# Designing a minibinder against a pyrophosphokinase

The target is 2-amino-4-hydroxy-6-hydroxymethyldihydropteridine pyrophosphokinase from Hyphomicrobiales.

Target sequence: MRVGFGLGSNLGDKPANIREALRLIEACGLARLDRVSRIYRTPPWGDLDQGDFANACAIGDTALAPYELLAAVKKIEADMGRAPTRRWGPRLIDVDILFLGDHAIDDPELTLPHKELFRRGFVLAPLAEIAPELELDGISMRAALAGADASGVRPWSDE

Starting binder: RRFRMFTKTMEYEGYEGVFLIMVPPGNSALILLEIFDKETGYSVGSDLNKYEVKNEEDLEKALEESKELFRRWVEENR

Folding the sequences together gives this model.
């Protein structure tokens, strides 16, 4: 079943955190990935003394059911830990399930397709890079990106 | 059918176990245990297990099994 992931990091070595999460997605059996976007950066919003956010997307195939996949994603986030502190501190990595086949789920803890996907230029840019013709809710990722505010979203390494 | 998700915590021998209990529709539960060293605040371990759960008694048994896994982890790692 086709699965899409959104990955984000705003602490530590952000590109390395994203690459490690991608490795764990495969090593822990969540999915076999066949499309991985470049890593993108987004300047911090509001607080100018914060570093840039890093984001990427990946697509592959999973054998996990939606809630099994959710639990496995949360375990990856737990295994990668938190910056330097408390159990309620910020995480080094966020892993979102963007879509899972044709599943339409609207639960408090799991929405498929992801409910914020169409509002997030930092998700749409990498997703449209690797799957511009993908349709979610009848909208291609190319069209969704064109209609979204992705200002400031740039590849992590300068082009 | 409603997906249920809630948290339980316990402390044991200087560690805190945080159990995220996920009960999707059907006859299963998933429990993610995250273990924190209380002195440092760092996450030092995690464990994800799936349980067959047909009723609340099964869910209570699954949670008790996860608490025993936490205690054993602490005994083995202290």
């Amino acid at each position: 079943m086709r699965v899409g992931f959104g990955l984000g990091s705003n602490l530590g070595d952000k590109p390395a955190n994203i690459r490690e999460a991608l490795r764990l997605i495969e090593a822990c059996g969540l999915a076999r990935l066949d499309r991985v976007s470049r890593i993108y950066r987004t300047p911090p919003w509001g607080d100018l003394d914060q570093g840039d956010f890093a984001n990427a997307c990946a697509i592959g195939d999973t054998a996990l059911a939606p809630y099994e996949l959710l639990a496995a994603v949360k375990k990856i986030e737990a295994d990668m830990g938190r910056a330097p502190t408390r159990r309620w501190g910020p995480r080094l990595i966020d892993v979102d399930i963007l879509f899972l086949g044709d599943h339409a789920i609207d639960d408090p803890e799991l929405t498929l397709p992801h409910k914020e996907l169409f509002r997030r230029g930092f998700v749409l840019a990498p997703l449209a890079e690797i799957a511009p013709e993908l349709e979610l809710d009848g909208i291609s990722m190319r069209a969704a990106l064109a209609g979204a505010d992705a200002s400031g979203v740039r590849p992590w390494s300068d082009e | 059918r409603r997906f249920r998700m809630f948290t339980k915590t316990m402390e044991y021998e200087g560690y805190e176990g945080v159990f995220l209990i996920m009960v999707p529709p059907g006859n299963s539960a998933l429990i993610l245990l995250e273990i924190f060293d209380k002195e440092t605040g760092y996450s030092v371990g995690s464990d994800l297990n799936k349980y067959e759960v047909k009723n609340e008694e099964d869910l209570e048994k699954a949670l008790e099994e996860s608490k025993e896994l936490f205690r054993r982890w602490v005994e083995e790692n202290r």

All structures here are predicted, and every outcome is calculated from the modelled interface rather than measured.

## The binder's sheet and the target helix

Binder Leu30 rests against target Ala71. What does Leu30 to Tyr do?

It brings a predicted gain, and this variant becomes the reference, the design on which further mutations are made and judged. Tyr30 keeps the Ala71 contact and reaches target Glu68, which loses its salt bridge to binder Lys50. The ring's broader coverage of the helix probably outweighs that loss.

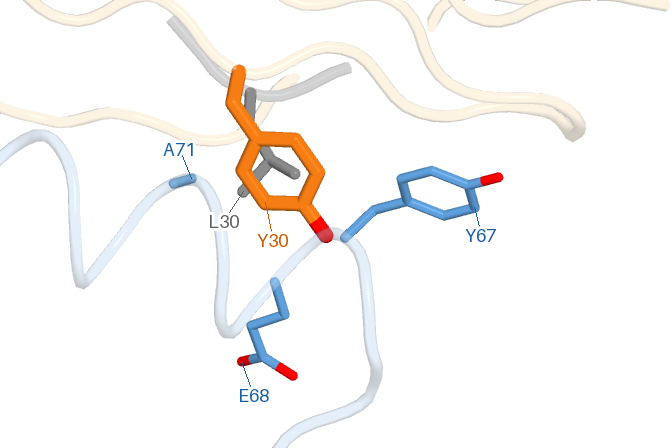
Leu30 to Tyr, with the old side chain gray, the new one orange, and target Tyr67, Glu68 and Ala71 blue. The close-ups each come from a single predicted structure, whose polar contacts are dashed; the description keeps to bonds found in a majority of the models.

Binder Glu16 pairs with target Arg87, while binder Met22 and Tyr30 both meet target Ala71. What follows from Glu16 to Asp, Met22 to Ile and Tyr30 to Glu?

The variant scores far below the reference and docks differently. Ile22 still meets Ala71 and Glu30 pairs with target Lys75, but Asp16 has no lasting partner. The new salt bridge seems a poor trade for the ring and the Arg87 pairing.

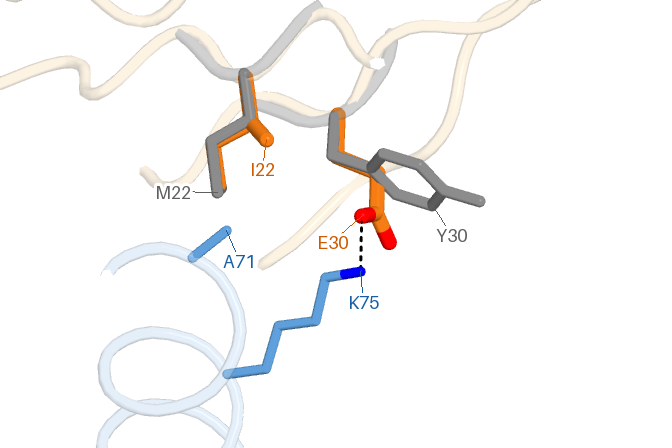
Tyr30 to Glu and Met22 to Ile near target Ala71 and Lys75, with the old binder overlaid on the new pose.

Besides Glu16's pairing, binder Glu34 contacts target Ala78 and bridges to Arg91, and binder Asp47 grazes target Lys75. How do Glu16 to Gln, Glu34 to Pro and Asp47 to Trp fare?

They are expected to hurt. Gln16 only brushes target Arg86, Pro34 scarcely reaches Ala78, and Trp47 finds no stable contact. Both salt bridges disappear, and proline may also disturb the strand's backbone hydrogen bonds.

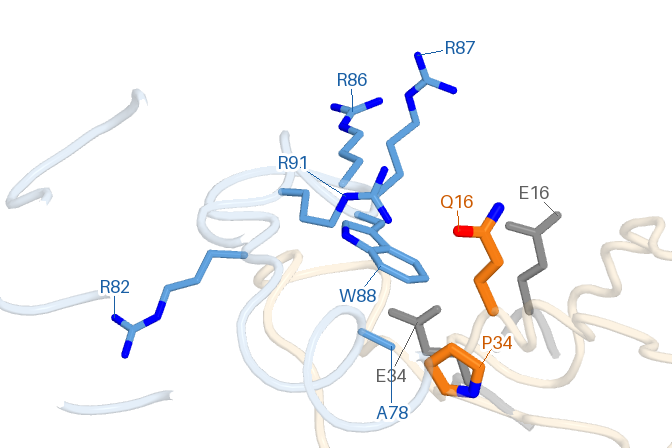
Glu34 to Pro and Glu16 to Gln, with target Ala78, Arg86, Arg87 and Arg91.

In the binder, Pro24 lies against target Tyr67, Ser28 has no steady partner, and Ser43 skims target Ala78. What comes of Pro24 to Ala, Ser28 to Ala and Ser43 to Gln?

The calculation favors the combination, which becomes the reference. Ala24 retains Tyr67, Gln43 hydrogen-bonds to the backbone of Ala78, and binder Val18 now meets target Arg87, though binder Phe3 leaves target Asp107. Glutamine's longer reach may contribute, but no mutation can be credited separately.

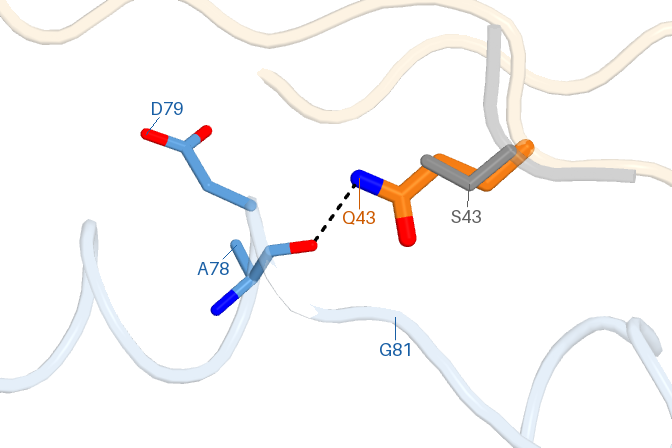
Ser43 to Gln beside target Ala78, Asp79 and Gly81.

## The target's basic patch and the binder's helix

Target Arg87 lies against binder Phe36 and lightly touches binder Thr9; binder Leu20 meets target Lys74, and binder Tyr30 spans target Tyr67, Glu68 and Ala71. What happens with Thr9 to Ala, Leu20 to Arg, Tyr30 to Glu and Phe36 to Arg?

The predicted loss is large. The binder cannot be placed reliably, so its new contacts are unknown. Arginines facing Lys74 and Arg87 plausibly add repulsion where there was nonpolar packing.

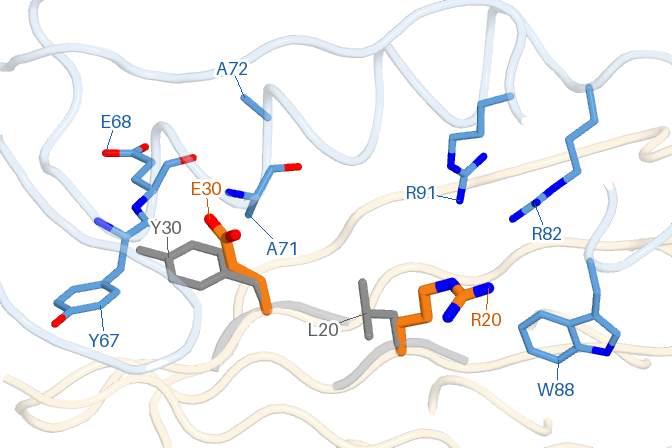
Tyr30 to Glu and Leu20 to Arg, overlaid on the earlier pose, with target Tyr67, Glu68, Ala71 and Arg91.

Glu65, on the binder's helix, has no persistent contact with the target. Does Glu65 to Lys matter?

It is predicted to be tolerated, with essentially no change, and the reference stays. Lys65 also lacks a partner, which probably explains why reversing the charge matters so little. Binder Phe3 regains target Asp107 without evident benefit.

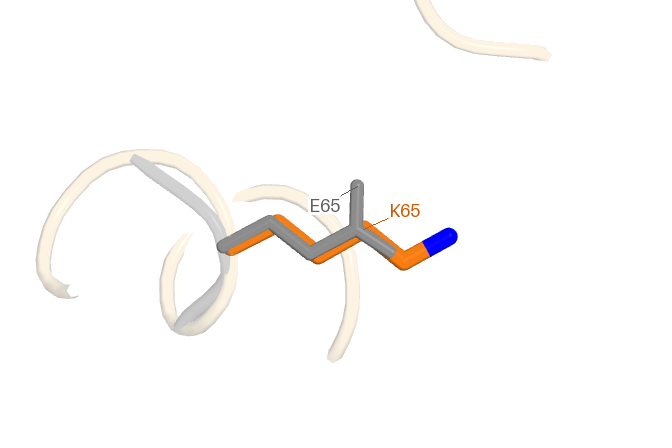
Glu65 to Lys, with no target residue near enough to draw.

Binder Ser46 hydrogen-bonds to target Lys75 and Asp79, while binder Leu20, Glu34 and Phe36 engage target Lys74, Arg91 and Arg87, respectively. What is the effect of Leu20 to Phe, Glu34 to His, Phe36 to Arg and Ser46 to Asp?

The set is strongly disfavored by the calculation, and no dependable pose emerges. Like charges may be responsible: in the old arrangement, Asp46 would face Asp79 and Arg36 would face Arg87.

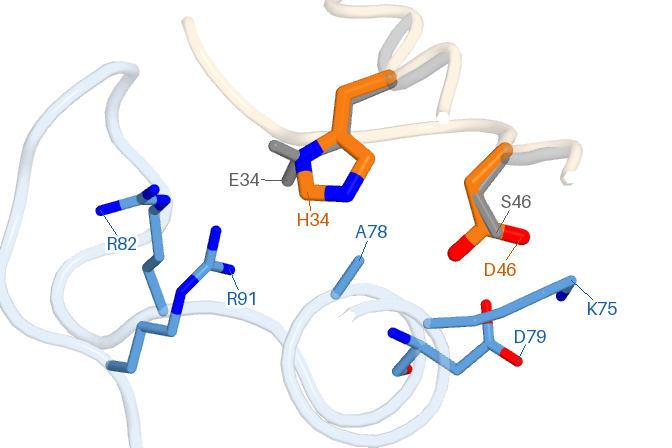
Ser46 to Asp and Glu34 to His, overlaid on the earlier pose, with target Lys75, Ala78, Asp79 and Arg91.

The ring of binder Phe36 sits against target Arg87. How does Phe36 to Trp compare?

It scores below the reference. Trp36 touches target Arg86 as well as Arg87, but binder Glu16 stops packing against Arg87 and binder Glu34 loses its bridge to target Arg91. The larger ring appears to gain contact at its neighbors' expense.

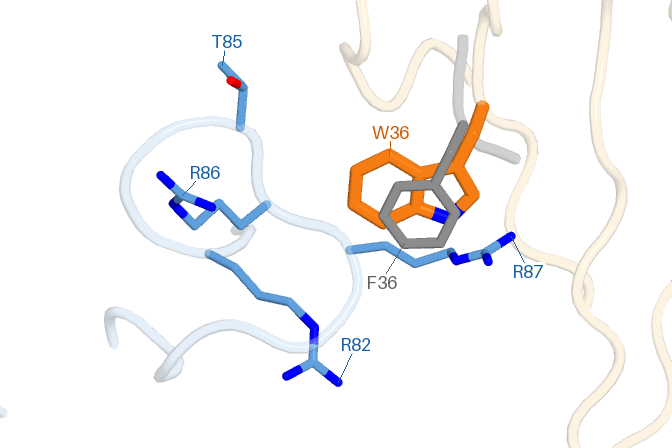
Phe36 to Trp among target Arg82, Thr85, Arg86 and Arg87.

## The binder's loops and flanking strands

Binder Phe3 touches target Tyr67, Leu70 and Glu109; binder Gln43 bonds to target Ala78; and binder Leu48 covers target Ala71 and Lys75. What do Phe3 to Tyr, Gln43 to Leu and Leu48 to Glu produce?

They are predicted to be very damaging, leaving the binder's placement uncertain. Leucine cannot supply glutamine's side-chain hydrogen bond, and Glu48 would bring charge against Ala71. Either could contribute.

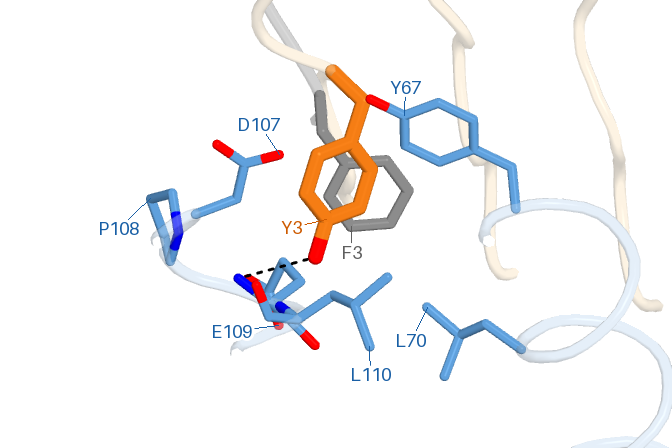
Phe3 to Tyr near target Tyr67, Leu70, Asp107 and Glu109.

Binder Glu16 and Glu34 pair with target arginines, and binder Asp47 grazes target Lys75 beside the packed Leu48. What results from Glu16 to Asp, Glu34 to Val, Asp47 to Tyr and Leu48 to Pro?

This variant scores far below the reference, with no trustworthy pose. Proline may distort the strand bearing binder Ser46, while shortening one acid and removing another could weaken the arginine pairings.

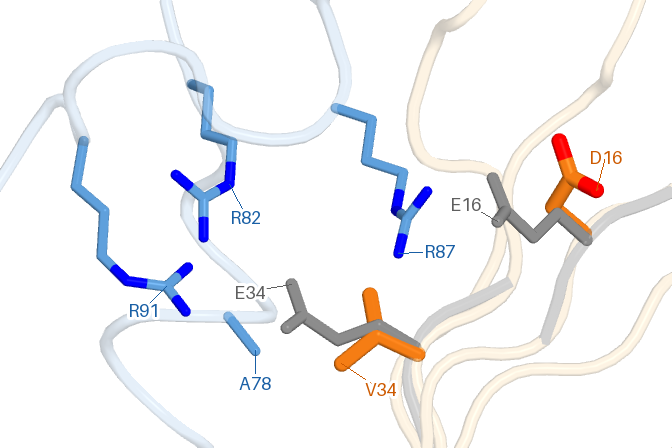
Glu16 to Asp and Glu34 to Val, overlaid on the earlier pose, with target Ala78, Arg82, Arg87 and Arg91.

Binder Thr9 and Glu16 sit by target Arg87, and binder Glu34 and Gln43 by target Ala78. Where do Thr9 to Ser, Glu16 to His, Glu34 to Tyr and Gln43 to Met lead?

They lead to a large predicted loss. Tyr34 and Met43 lie against Ala78, with Met43 also reaching target Arg82, but His16 hardly meets Arg87 and Ser9 has no partner. Binder Val18 and Leu20 lose their packing too. The new contacts apparently cannot replace all this along with the salt bridges and hydrogen bond.

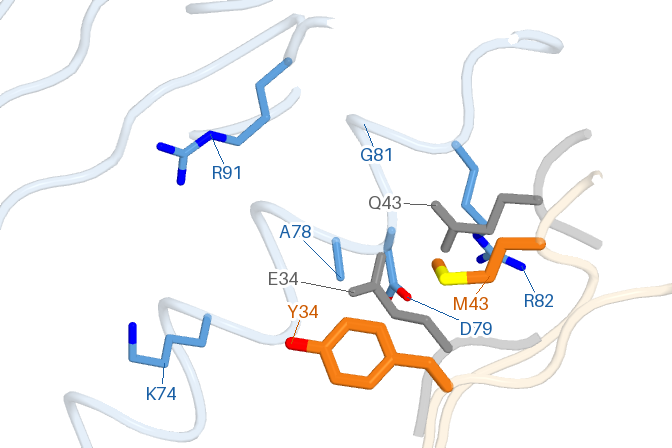
Gln43 to Met and Glu34 to Tyr, with target Lys74, Ala78, Arg82 and Arg91.

Binder Met5 contacts target Lys74 and Glu109, binder Glu34 engages target Ala78 and Arg91, and binder Asn27 and Trp73 lack steady target contacts. What about Met5 to Gln, Asn27 to Asp, Glu34 to Met and Trp73 to Phe?

The set is predicted to be advantageous and becomes the reference. Gln5 keeps Glu109, Met34 keeps Ala78 without the salt bridge, and Asp27 and Phe73 remain unengaged. Binder Met22 gains target Lys74, binder Leu48 gains target Ala72, and binder Gln43 shifts its hydrogen bond to target Asp79, while binder Phe3 and Glu16 shed some packing. A closer fit along the target helix may explain the gain, though the responsible mutation is unknown.

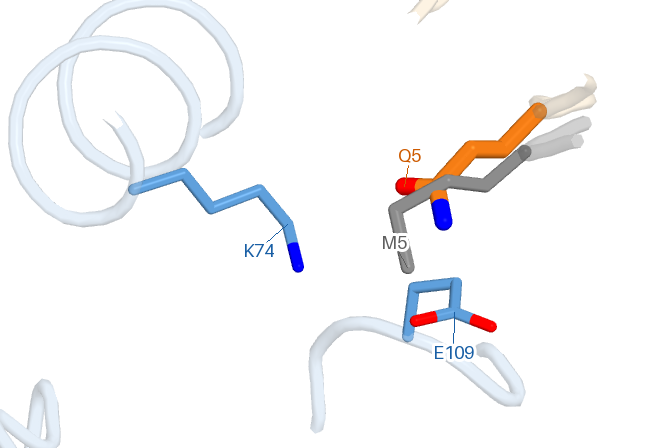
Met5 to Gln beside target Lys74 and Glu109.

## Around target Tyr67, Ala71 and Arg87

Binder Phe3 lies against target Tyr67 and Glu109, while binder Glu16 and Phe36 hold target Arg87. How does the design respond to Phe3 to Arg, Glu16 to Trp and Phe36 to Asp?

These mutations are expected to hurt badly. Asp36 forms a salt bridge with Arg87, and binder Gln43 adds a hydrogen bond to it, but Arg3 only skims Glu109 and Trp16 has no stable partner. Matching charges seems insufficient to offset the lost rings and Glu16 pairing.

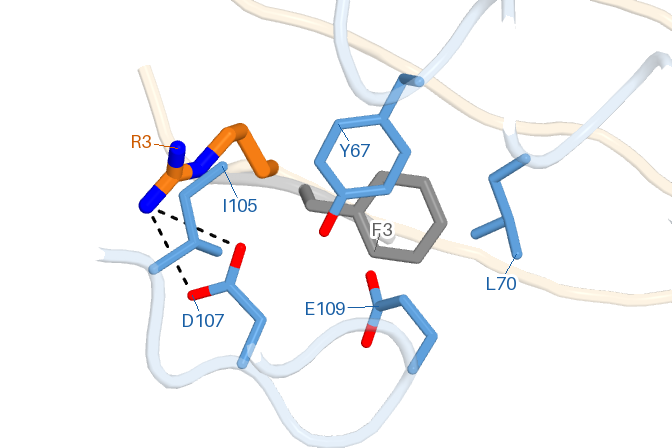
Phe3 to Arg near target Tyr67, Leu70, Asp107 and Glu109.

Binder Phe3, Pro25 and Tyr30 all touch target Tyr67, and binder Glu16 pairs with target Arg87. What follows from Phe3 to Ile, Glu16 to Asp, Pro25 to Ser and Tyr30 to Asn?

The calculation heavily disfavors this variant and finds no convincing placement. The smaller side chains probably strip away much of the packing around Tyr67, and aspartate may fall short of Arg87.

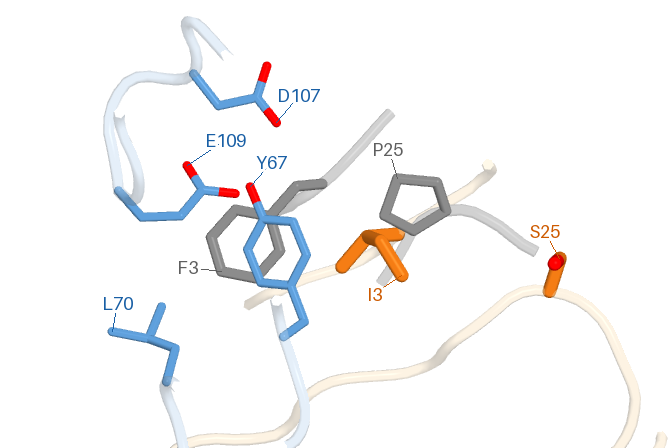
Phe3 to Ile and Pro25 to Ser, with target Tyr67, Leu70, Asp107 and Glu109.

Binder Pro25 sits in a loop against target Tyr67. What does Pro25 to Trp do alone?

It gives a predicted loss. Trp25 makes no lasting contact, and neighboring Ala24 loses Tyr67 as well. Proline's restricted backbone may shape the loop to fit the tyrosine.

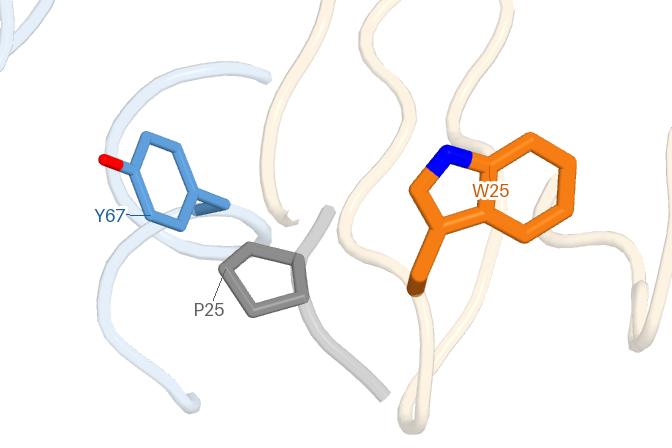
Pro25 to Trp beside target Tyr67.

Binder Tyr30 covers target Tyr67, Glu68 and Ala71. What happens when Tyr30 to Phe removes its hydroxyl?

The variant scores about level with the reference, which keeps Tyr30. Phe30 covers the same residues, and binder Phe3 picks up target Leu70 and Asp107. This suggests that the ring, more than the hydroxyl, accounts for the earlier gain over leucine.

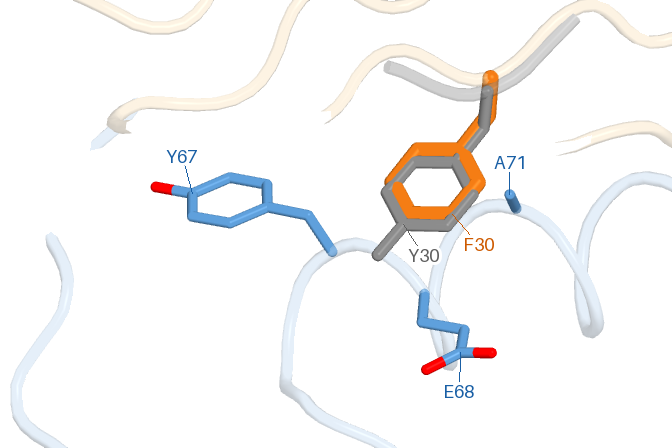
Tyr30 to Phe with target Tyr67, Glu68 and Ala71.

Binder Leu48 nestles against target Ala71, Ala72 and Lys75. How does Leu48 to Met fare?

It is disfavored by the calculation. Met48 touches the same residues, so the contacts do not explain the loss; branched, less flexible leucine may simply fit better.

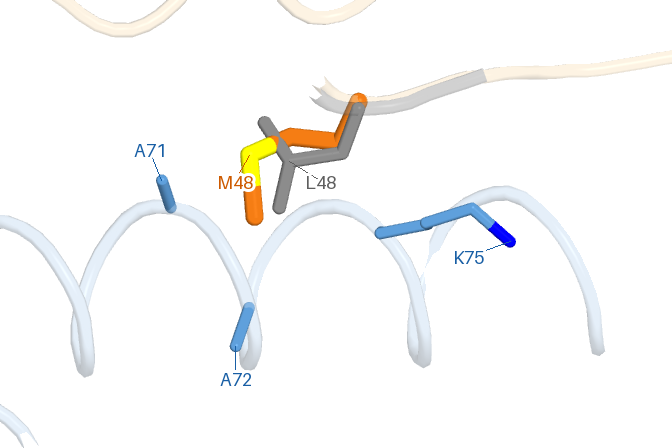
Leu48 to Met with target Ala71, Ala72 and Lys75.

## The whole interface

The best design carries Met5 to Gln, Pro24 to Ala, Asn27 to Asp, Ser28 to Ala, Leu30 to Tyr, Glu34 to Met, Ser43 to Gln and Trp73 to Phe. It scores far above the start, and its interface is predicted with confidence.

Final binder: RRFRQFTKTMEYEGYEGVFLIMVAPGDAAYILLMIFDKETGYQVGSDLNKYEVKNEEDLEKALEESKELFRRFVEENR

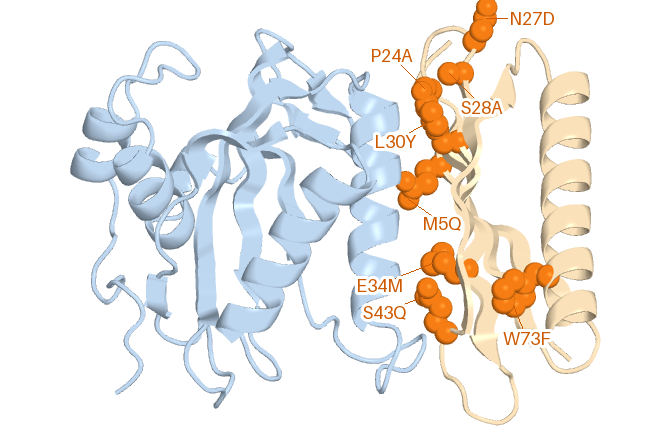
The final complex, with the target pale blue, the binder pale orange and side chains that differ from the start as orange spheres.

The predictions favor a largely nonpolar sheet against the target helix from Tyr67 to Ala78. Single mutations give the clearest guidance for the binder: Tyr or Phe at position 30, Leu over Met at 48, Pro over Trp at 25 beside target Tyr67, and Phe over Trp at 36 against target Arg87.

Combined mutations suggest, less firmly, keeping binder Phe3 near target Tyr67, binder Leu20 on target Lys74, binder Glu16 paired with target Arg87, and neutral hydrogen-bonding side chains at binder positions 43 and 46 near target Asp79. The salt bridge to target Arg91 appears dispensable, at least with binder Met34 and its accompanying mutations.

The predictions disfavor variants that put proline in the contacting strands, point arginine at the target's basic residues, or exchange packed rings and leucines for charged side chains.